# Antibody replacements against an archaeal PadR-like transcriptional regulator

Target: MSQLPRELKKGLIELSILGILSRGRKYGLEIIKELDSLSNGFLKIKEGTLYPALHRMEARGLIESEWEIVESGIPRKYYKLTDEGIKKYEEGKKIWKVMVESMNNILGENDE

Starting antibody Fv, each chain numbered sequentially: VH: QVQLVESGGGLVKPGGSLRLSCAASGFTFSDQYMSWVRQAPGKGLEWVGRIKTKAKSYTTDYAAPVKGRFTFSRDDSKNTLYLQMSSLKTEDTALYYCTTMIVSYIGGFSYFIYWGQGTLVTVSS VL: DIQMTQSPSSLSASVGDRVTITCRASQSIDETLNWYQQKPGKAPKFLIYAADNLAGGVPSRFRGSGSGTDFTLTISSLQPEDFATYYCQQLFDVPFTFGQGTKVEIK

Co-folded model of the target and the binder:
């Protein structure tokens, strides 16, 4: 991930966060861990990247946050998709499918 | 209106025992987790531990330096938190505070952490 | 255990100065950080919760910011009553550790 070009990283981070949150609400550390785990380290990001992205996505109405006191008496800030966030995710998935097929054809990477 | 008043501090020799109390008022004590925080003279704040409510079976968490030597308990009918200290060491010398977190959802999520005035425990030969 | 490191350990400042105190966590604590003010001989006073929310009654010259591992307390124009020791505390996971404190003294 540290070697991923900045321009490609920016385009992947928002859709990746939408994908993680499509599976249920998460707090920030869970998002970091799941990005790392699901990408086998490729999309390992730091807090300095995650939180600005979350704040921008919340300001754009794609996600919303909620504080909750969890069982251990600990305040947690959970993020979840809004209706607009779900729509954006579904649109992003469709575009991604087209992009993968197109790039596989161009790069000669069929059947992957 | 929330008030926490600690008592039971004093001078004790190493290896000795002491029981601290914290009298609570101005909130529903039985609904709140309760904590102890200590401060050695001239030093910083150190979290000691926390006891949960009856609904959570009064389970406790302790900081490593006190685990096995300190025992938290509470009497919800008397609105009182207790700290039983045993096998006391000179490094346990500190001002002991009781604290609680009170959460509000009225007007949006917020919380406030209340502190007592502290009770001094001195462990010295 | 989550270690909380404050910087600086002490500072000298004049009334009217802008003061910045940092708190760094050894792992992400999301935004689950409190700030406290303590004057000599007094119990700590609750100052800021959840990284950037002022507790009731706290003057607006105090501001908290940060997320993840790096947090900041800023006093925009230091007043005589602000000379004190400041502590951060994480509430992300037990044990709920404090920073070592930052003493703000009169220059």
């Amino acid at each position: 991930m540290s070697q991923l070009p900045r321009e490609l990283k920016k385009g992947l981070i928002e859709l990746s966060i939408l994908g993680i949150l499509s599976r249920g609400r998460k707090y920030g550390l869970e998002i970091i861990k799941e990005l790392d785990s699901l990408s086998n380290g490729f999309l390992k990001i730091k807090e300095g990247t995650l939180y600005p992205a979350l704040h921008r996505m919340e300001a754009r109405g794609l996600i919303e946050s909620e504080w909750e006191i969890v069982e251990s008496g600990i305040p947690r800030k959970y993020y979840k998709l809004t209706d607009e966030g779900i729509k954006k995710y579904e649109e992003g998935k469709k575009i991604w499918k087209v992009m993968v097929e197109s790039m596989n054809n161009i790069l000669g990477e069929n059947d992957e | 209106q929330v008030q926490l008043v600690e008592s039971g501090g004093g001078l004790v020799k190493p290896g000795g025992s002491l029981r601290l109390s914290c009298a609570a008022s101005g909130f529903t004590f039985s609904d709140q987790y309760m904590s102890w925080v200590r401060q050695a003279p001239g030093k910083g704040l150190e979290w000691v531990g926390r006891i949960k409510t009856k609904a959570k079976s009064y389970t406790t968490d302790y900081a490593a330096p006190v685990k096995g030597r300190f025992t938290f308990s509470r009497d919800d009918s008397k609105n009182t938190l207790y700290l039983q200290m045993s096998s006391l060491k000179t490094e346990d010398t500190a001002l002991y505070y009781c604290t609680t977190m009170i959460v509000s959802y009225i007007g949006g999520f917020s919380y406030f952490i209340y502190w007592g005035q502290g009770t001094l425990v001195t462990v010295s030969s | 255990d989550i270690q909380m490191t404050q910087s600086p350990s002490s500072l000298s400042a004049s009334v009217g100065d802008r003061v910045t105190i940092t708190c760094r966590a050894s792992q992400s604590i999301d935004e689950t950080l409190n700030w406290y003010q303590q004057k000599p001989g007094k119990a700590p006073k609750f100052l800021i919760y959840a990284a950037d929310n002022l507790a009731g009654g706290v003057p607006s010259r105090f501001r908290g910011s940060g997320s993840g591992t790096d947090f900041t307390l800023t006093i925009s124009s230091l007043q005589p009553e602000d000379f004190a020791t400041y502590y951060c505390q994480q509430l992300f996971d037990v044990p709920f550790t404090f920073g070592q404190g930052t003493k703000v003294e009169i220059k």

None of these antibodies has been made or tested, so every structure and binding effect is a prediction.

## Heavy-chain Y33K/K56Q

Is Y33K/K56Q predicted to attach to the target better than the starting design?

Result: No, it is predicted to attach less well, so the starting design remains the working design. Heavy-chain Y33, in CDR-H1, hydrogen-bonds to the backbone of target E71 and rests against S72 and G73; lysine keeps only the G73 contact. In CDR-H2, Q56 trades a salt bridge with E71 for a backbone hydrogen bond. Either change may loosen the hold on this target loop.

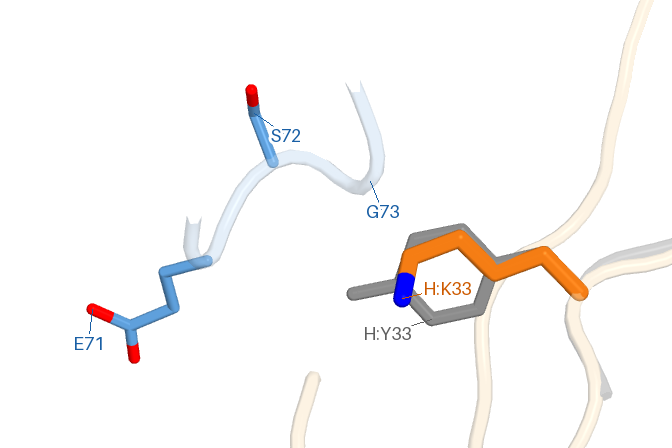
Heavy-chain Y33K beside target E71, S72 and G73, with the old side chain gray, the new one orange and target residues blue. Throughout, dashed lines are the polar contacts of just the one model drawn; a bond that most other predictions lack is treated as absent in the text.

## Heavy-chain M101S and light-chain T32E

Is M101S/T32E expected to bind less well than the working design?

Result: Yes, far weaker binding is predicted. Beforehand, heavy-chain M101 in CDR-H3 grazes target I69 and G73, while light-chain T32 in CDR-L1 lies against P75. The variant cannot be placed reliably on the target, so there are no new contacts to explain the drop.

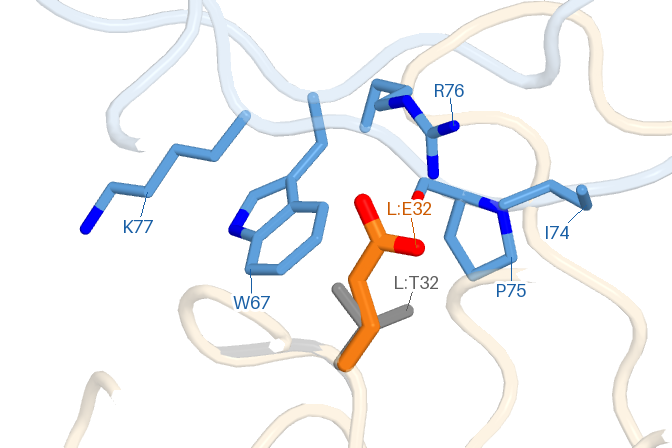
Light-chain T32E, laid onto the earlier design's pose, near target I74, P75 and R76.

## Heavy-chain S57G/F112E and light-chain E31I

Where does S57G/F112E/E31I land relative to the working design?

Result: Above it in predicted binding, and it becomes the working design. Light-chain E31, in CDR-L1, forms a salt bridge with target K77, hydrogen-bonds to H55 and touches W67. Isoleucine gives these up and nestles against Y51 and K77. An aromatic ring and a lysine's hydrocarbon stem may suit a nonpolar neighbor. Neither heavy-chain position makes lasting target contact before or after, but indirect effects remain possible.

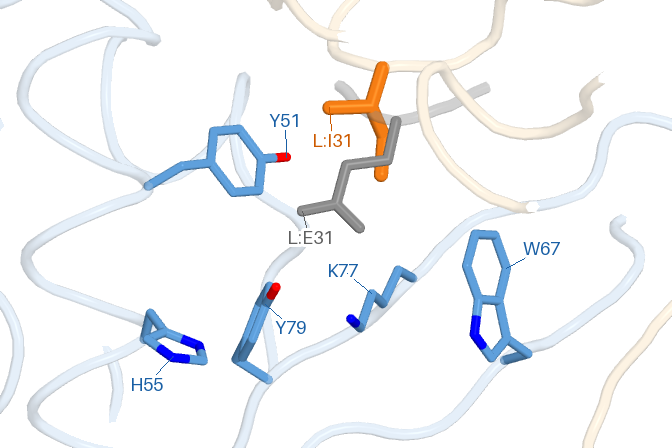
Light-chain E31I among target Y51, H55, W67 and K77.

## Heavy-chain Y105K/I113T and light-chain I31D

Would Y105K/I113T/I31D disrupt binding?

Result: Yes, predicted binding is badly disrupted. Light-chain D31 only brushes target Y51 and loses K77, despite their opposite charges. In CDR-H3, K105 loses the tyrosine's faint contact with target W67 and I69, while position 113 stays clear of the target. Lost packing at light-chain 31 is a plausible cause.

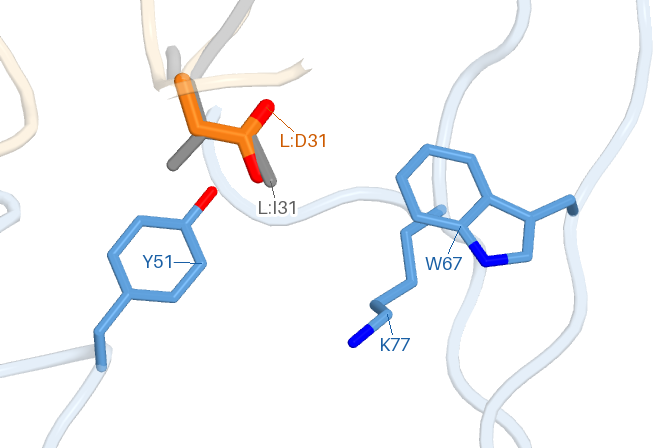
Light-chain I31D near target Y51, W67 and K77.

## Light-chain D30F/F92V

Is the antibody expected to attach better after D30F/F92V?

Result: No, it is expected to attach less well. Light-chain D30, in CDR-L1, hydrogen-bonds to target Y51 and the L29 backbone, though it sits near the like-charged E47. Phenylalanine spreads across a wider patch, including L50, L54 and Y79, but forms neither bond. In CDR-L3, V92 keeps the L29 contact and adds a backbone hydrogen bond to R76. The extra nonpolar contact may not repay the lost aspartate bonds.

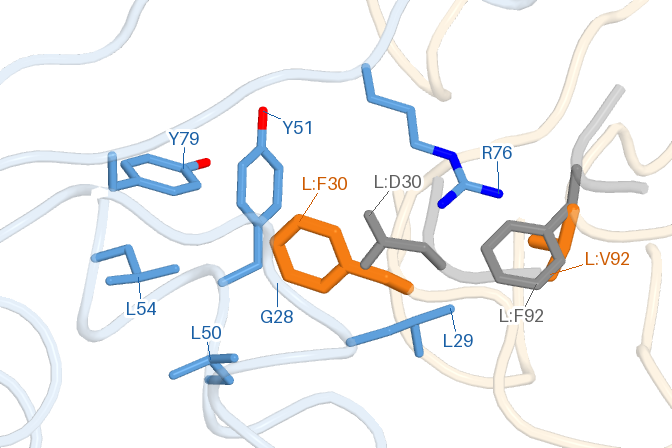
Light-chain D30F/F92V with target L29, L50, Y51, L54, R76 and Y79.

## Heavy-chain M101Q and light-chain I31S

Would M101Q/I31S be expected to bind less well than the working design?

Result: Yes, much weaker binding is expected. Heavy-chain Q101 turns a glancing contact into a hydrogen bond with the backbone of target G73. Light-chain S31, however, hardly reaches Y51 and loses K77. As with aspartate, a short polar side chain seems unable to fill the isoleucine's place.

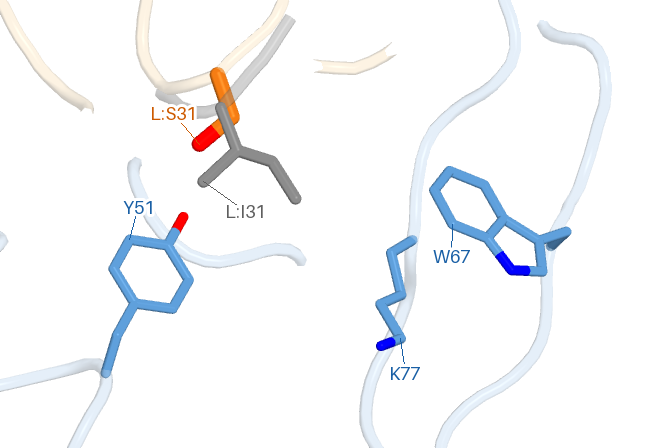
Light-chain I31S near target Y51, W67 and K77.

## Heavy-chain Y33F/Y105W

Where does Y33F/Y105W fall against the working design?

Result: On par in predicted binding, so the working design stays. Heavy-chain F33, lacking a hydroxyl, loses the bond to the backbone of target E71 but lies against S72 and G73. Heavy-chain W105 meets target W67 more fully than tyrosine does. The ring at 33 may matter more than its hydroxyl, or a loss and a gain may cancel.

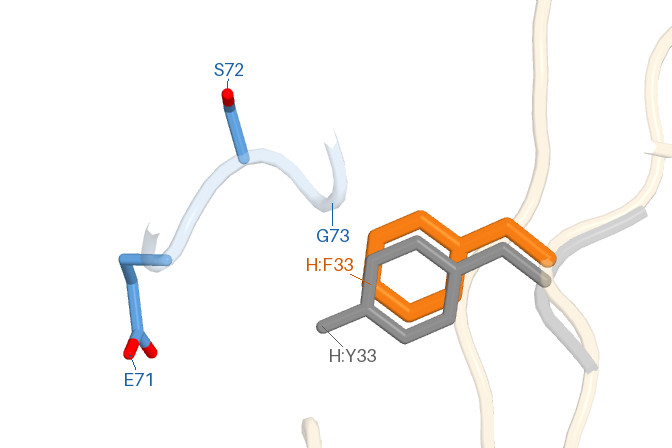
Heavy-chain Y33F beside target E71, S72 and G73.

## Heavy-chain Y105V and light-chain I31W

Would Y105V/I31W disturb binding to the target?

Result: Yes, severely, according to the prediction. No dependable binding arrangement emerges, so any explanation is tentative. Valine removes the heavy-chain ring that skims target W67 and I69, and tryptophan may be too bulky where light-chain I31 meets Y51 and K77.

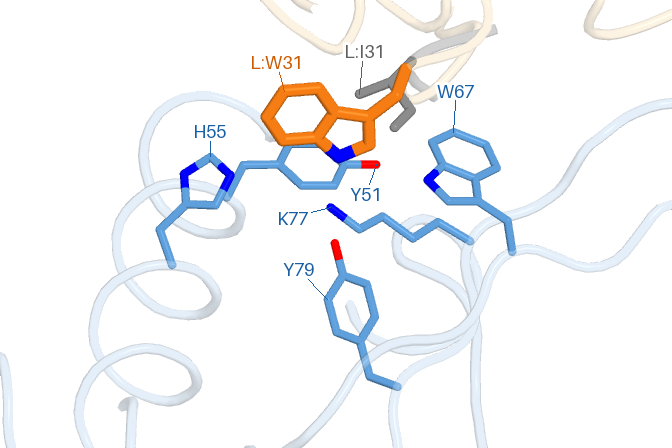
Light-chain I31W among target Y51, H55, W67 and K77.

## Heavy-chain M101S and light-chain T32E on the newer background

Does M101S/T32E improve predicted attachment when added to S57G/F112E/E31I?

Result: Yes, it is predicted to attach better, and this variant becomes the working design. Light-chain T32 only skims target I74 and P75, whereas E32 leans on I74 and forms a salt bridge with R76. Heavy-chain S101, like the methionine, makes only marginal contact with G73.

The same pair fares far worse on the starting design, so background matters. Perhaps glutamate at light-chain 32 is welcome only once the neighboring E31 is gone, though no variant isolates that effect.

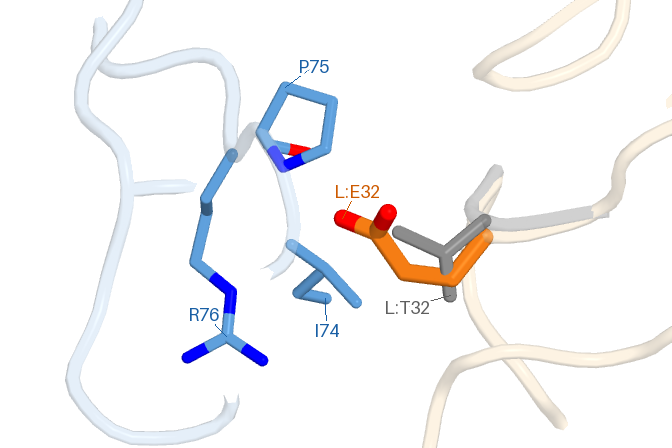
Light-chain T32E beside target I74, P75 and R76.

## Heavy-chain F109V and light-chain S28F/Y49F

Is F109V/S28F/Y49F predicted to bind less well than the working design?

Result: Yes, far weaker binding is predicted, and the variant's placement is uncertain. In the working design, heavy-chain F109 in CDR-H3 covers target W67, I69 and P75. Light-chain S28 in CDR-L1 hydrogen-bonds to E47, and framework Y49 touches W67 and P75. Shrinking F109 could uncover that nonpolar patch, and phenylalanine at 28 cannot supply the serine's bond.

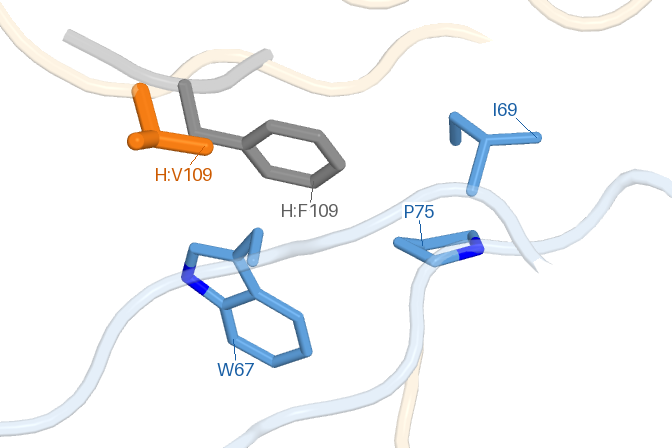
Heavy-chain F109V near target W67, I69 and P75.

## Light-chain S28H/L91W

Where does S28H/L91W stand relative to the working design?

Result: Below it in predicted binding. Light-chain H28 keeps the hydrogen bond to target E47 and also presses against it. In CDR-L3, W91 contacts target I74, just as leucine does. These contacts do not explain the decline.

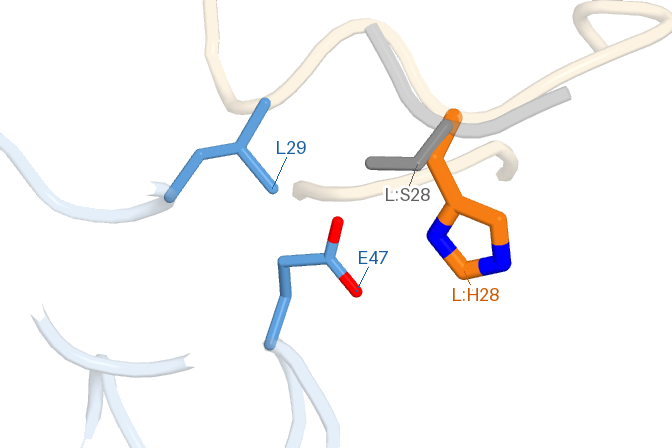
Light-chain S28H near target L29 and E47.

## Heavy-chain Y111R and light-chain I31T

Would Y111R/I31T disrupt the interaction?

Result: Yes, a large loss of binding is predicted, with no trustworthy model of the complex. Heavy-chain Y111, in CDR-H3, had rested on target I69 and P75, and light-chain I31 on Y51. Both replacements bring more polar groups to these surfaces, which plausibly weakens the packing.

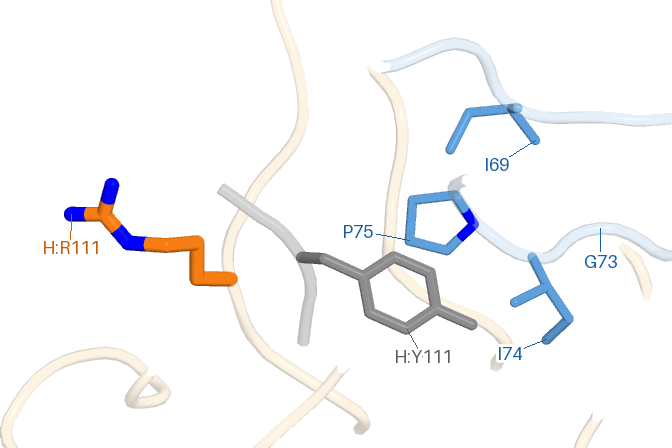
Heavy-chain Y111R near target I69, I74 and P75.

## Heavy-chain Y111W and light-chain D30R

Is attachment predicted to improve with Y111W/D30R?

Result: No, it is predicted to be much poorer. Heavy-chain W111 keeps target P75 but loses I69, as does heavy-chain F109. Light-chain R30 removes the like-charge pairing with target E47, yet touches it without a salt bridge and forfeits the hydrogen bonds to L29 and Y51. As with phenylalanine, losing those bonds may outweigh any electrostatic relief.

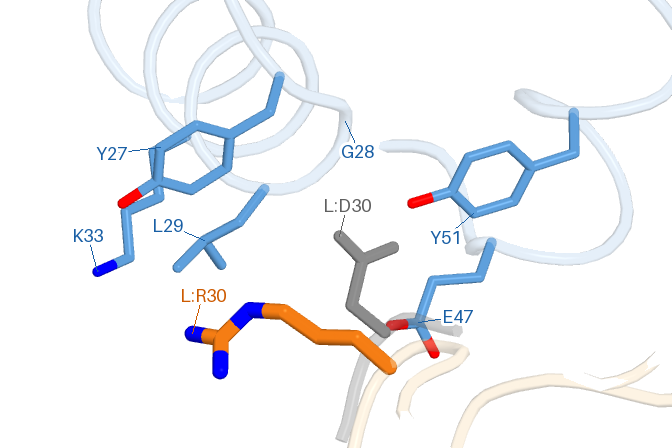
Light-chain D30R among target L29, E47 and Y51.

## Heavy-chain V103W and light-chain L91Y

Would V103W/L91Y be expected to bind less well than the working design?

Result: No, better binding is expected, and both replacements are kept. Heavy-chain W103, in CDR-H3, contacts target I69 as valine does, while light-chain Y91 extends from I74 to P75. Heavy-chain Y105 gains a hydrogen bond to the I69 backbone, although K56 loses its salt bridge with target E71. Fuller aromatic coverage of these nonpolar residues may explain the gain, but neither replacement is tried alone.

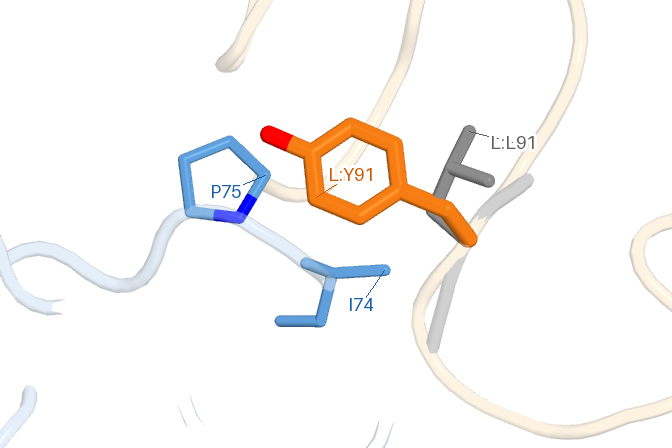
Light-chain L91Y beside target I74 and P75.

## The final design

The best design overall carries heavy-chain S57G/M101S/V103W/F112E and light-chain E31I/T32E/L91Y. It is predicted to bind far better than the starting design, with a confidently modelled interface.

Final sequence: VH: QVQLVESGGGLVKPGGSLRLSCAASGFTFSDQYMSWVRQAPGKGLEWVGRIKTKAKGYTTDYAAPVKGRFTFSRDDSKNTLYLQMSSLKTEDTALYYCTTSIWSYIGGFSYEIYWGQGTLVTVSS VL: DIQMTQSPSSLSASVGDRVTITCRASQSIDIELNWYQQKPGKAPKFLIYAADNLAGGVPSRFRGSGSGTDFTLTISSLQPEDFATYYCQQYFDVPFTFGQGTKVEIK

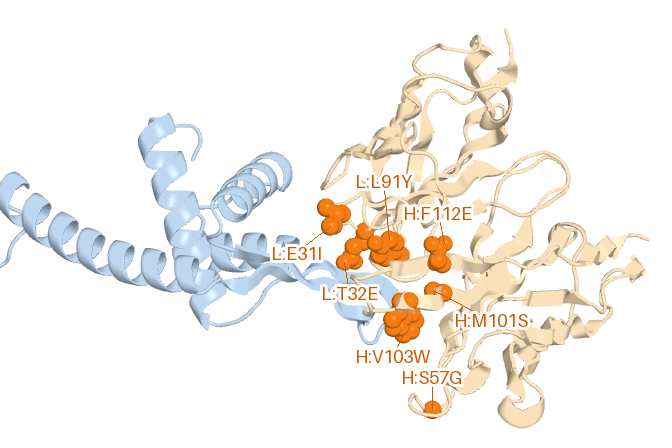
The final complex, with the target pale blue, the antibody pale orange and side chains that differ from the start as orange spheres.

## What this target wants

Since replacements come in groups, each preference is an inference. The predictions favor aromatic cover over target W67, I69, I74 and P75, supplied by heavy-chain W103, F109 and Y111 and light-chain Y49, Y91 and F96. The target's E71–S72 loop suits a ring at heavy-chain 33, a backbone hydrogen bond from R50 and a salt bridge from K52.

Along light-chain CDR-L1, they favor serine at 28 for target E47, aspartate at 30 for Y51, isoleucine at 31 for Y51 and K77, and glutamate at 32 for R76, the last succeeding only on the background containing I31.

They argue against short polar residues or tryptophan at light-chain 31, replacing light-chain D30 or heavy-chain Y111, and shrinking heavy-chain F109. Added bulk or an opposite charge alone does not ensure better predicted binding.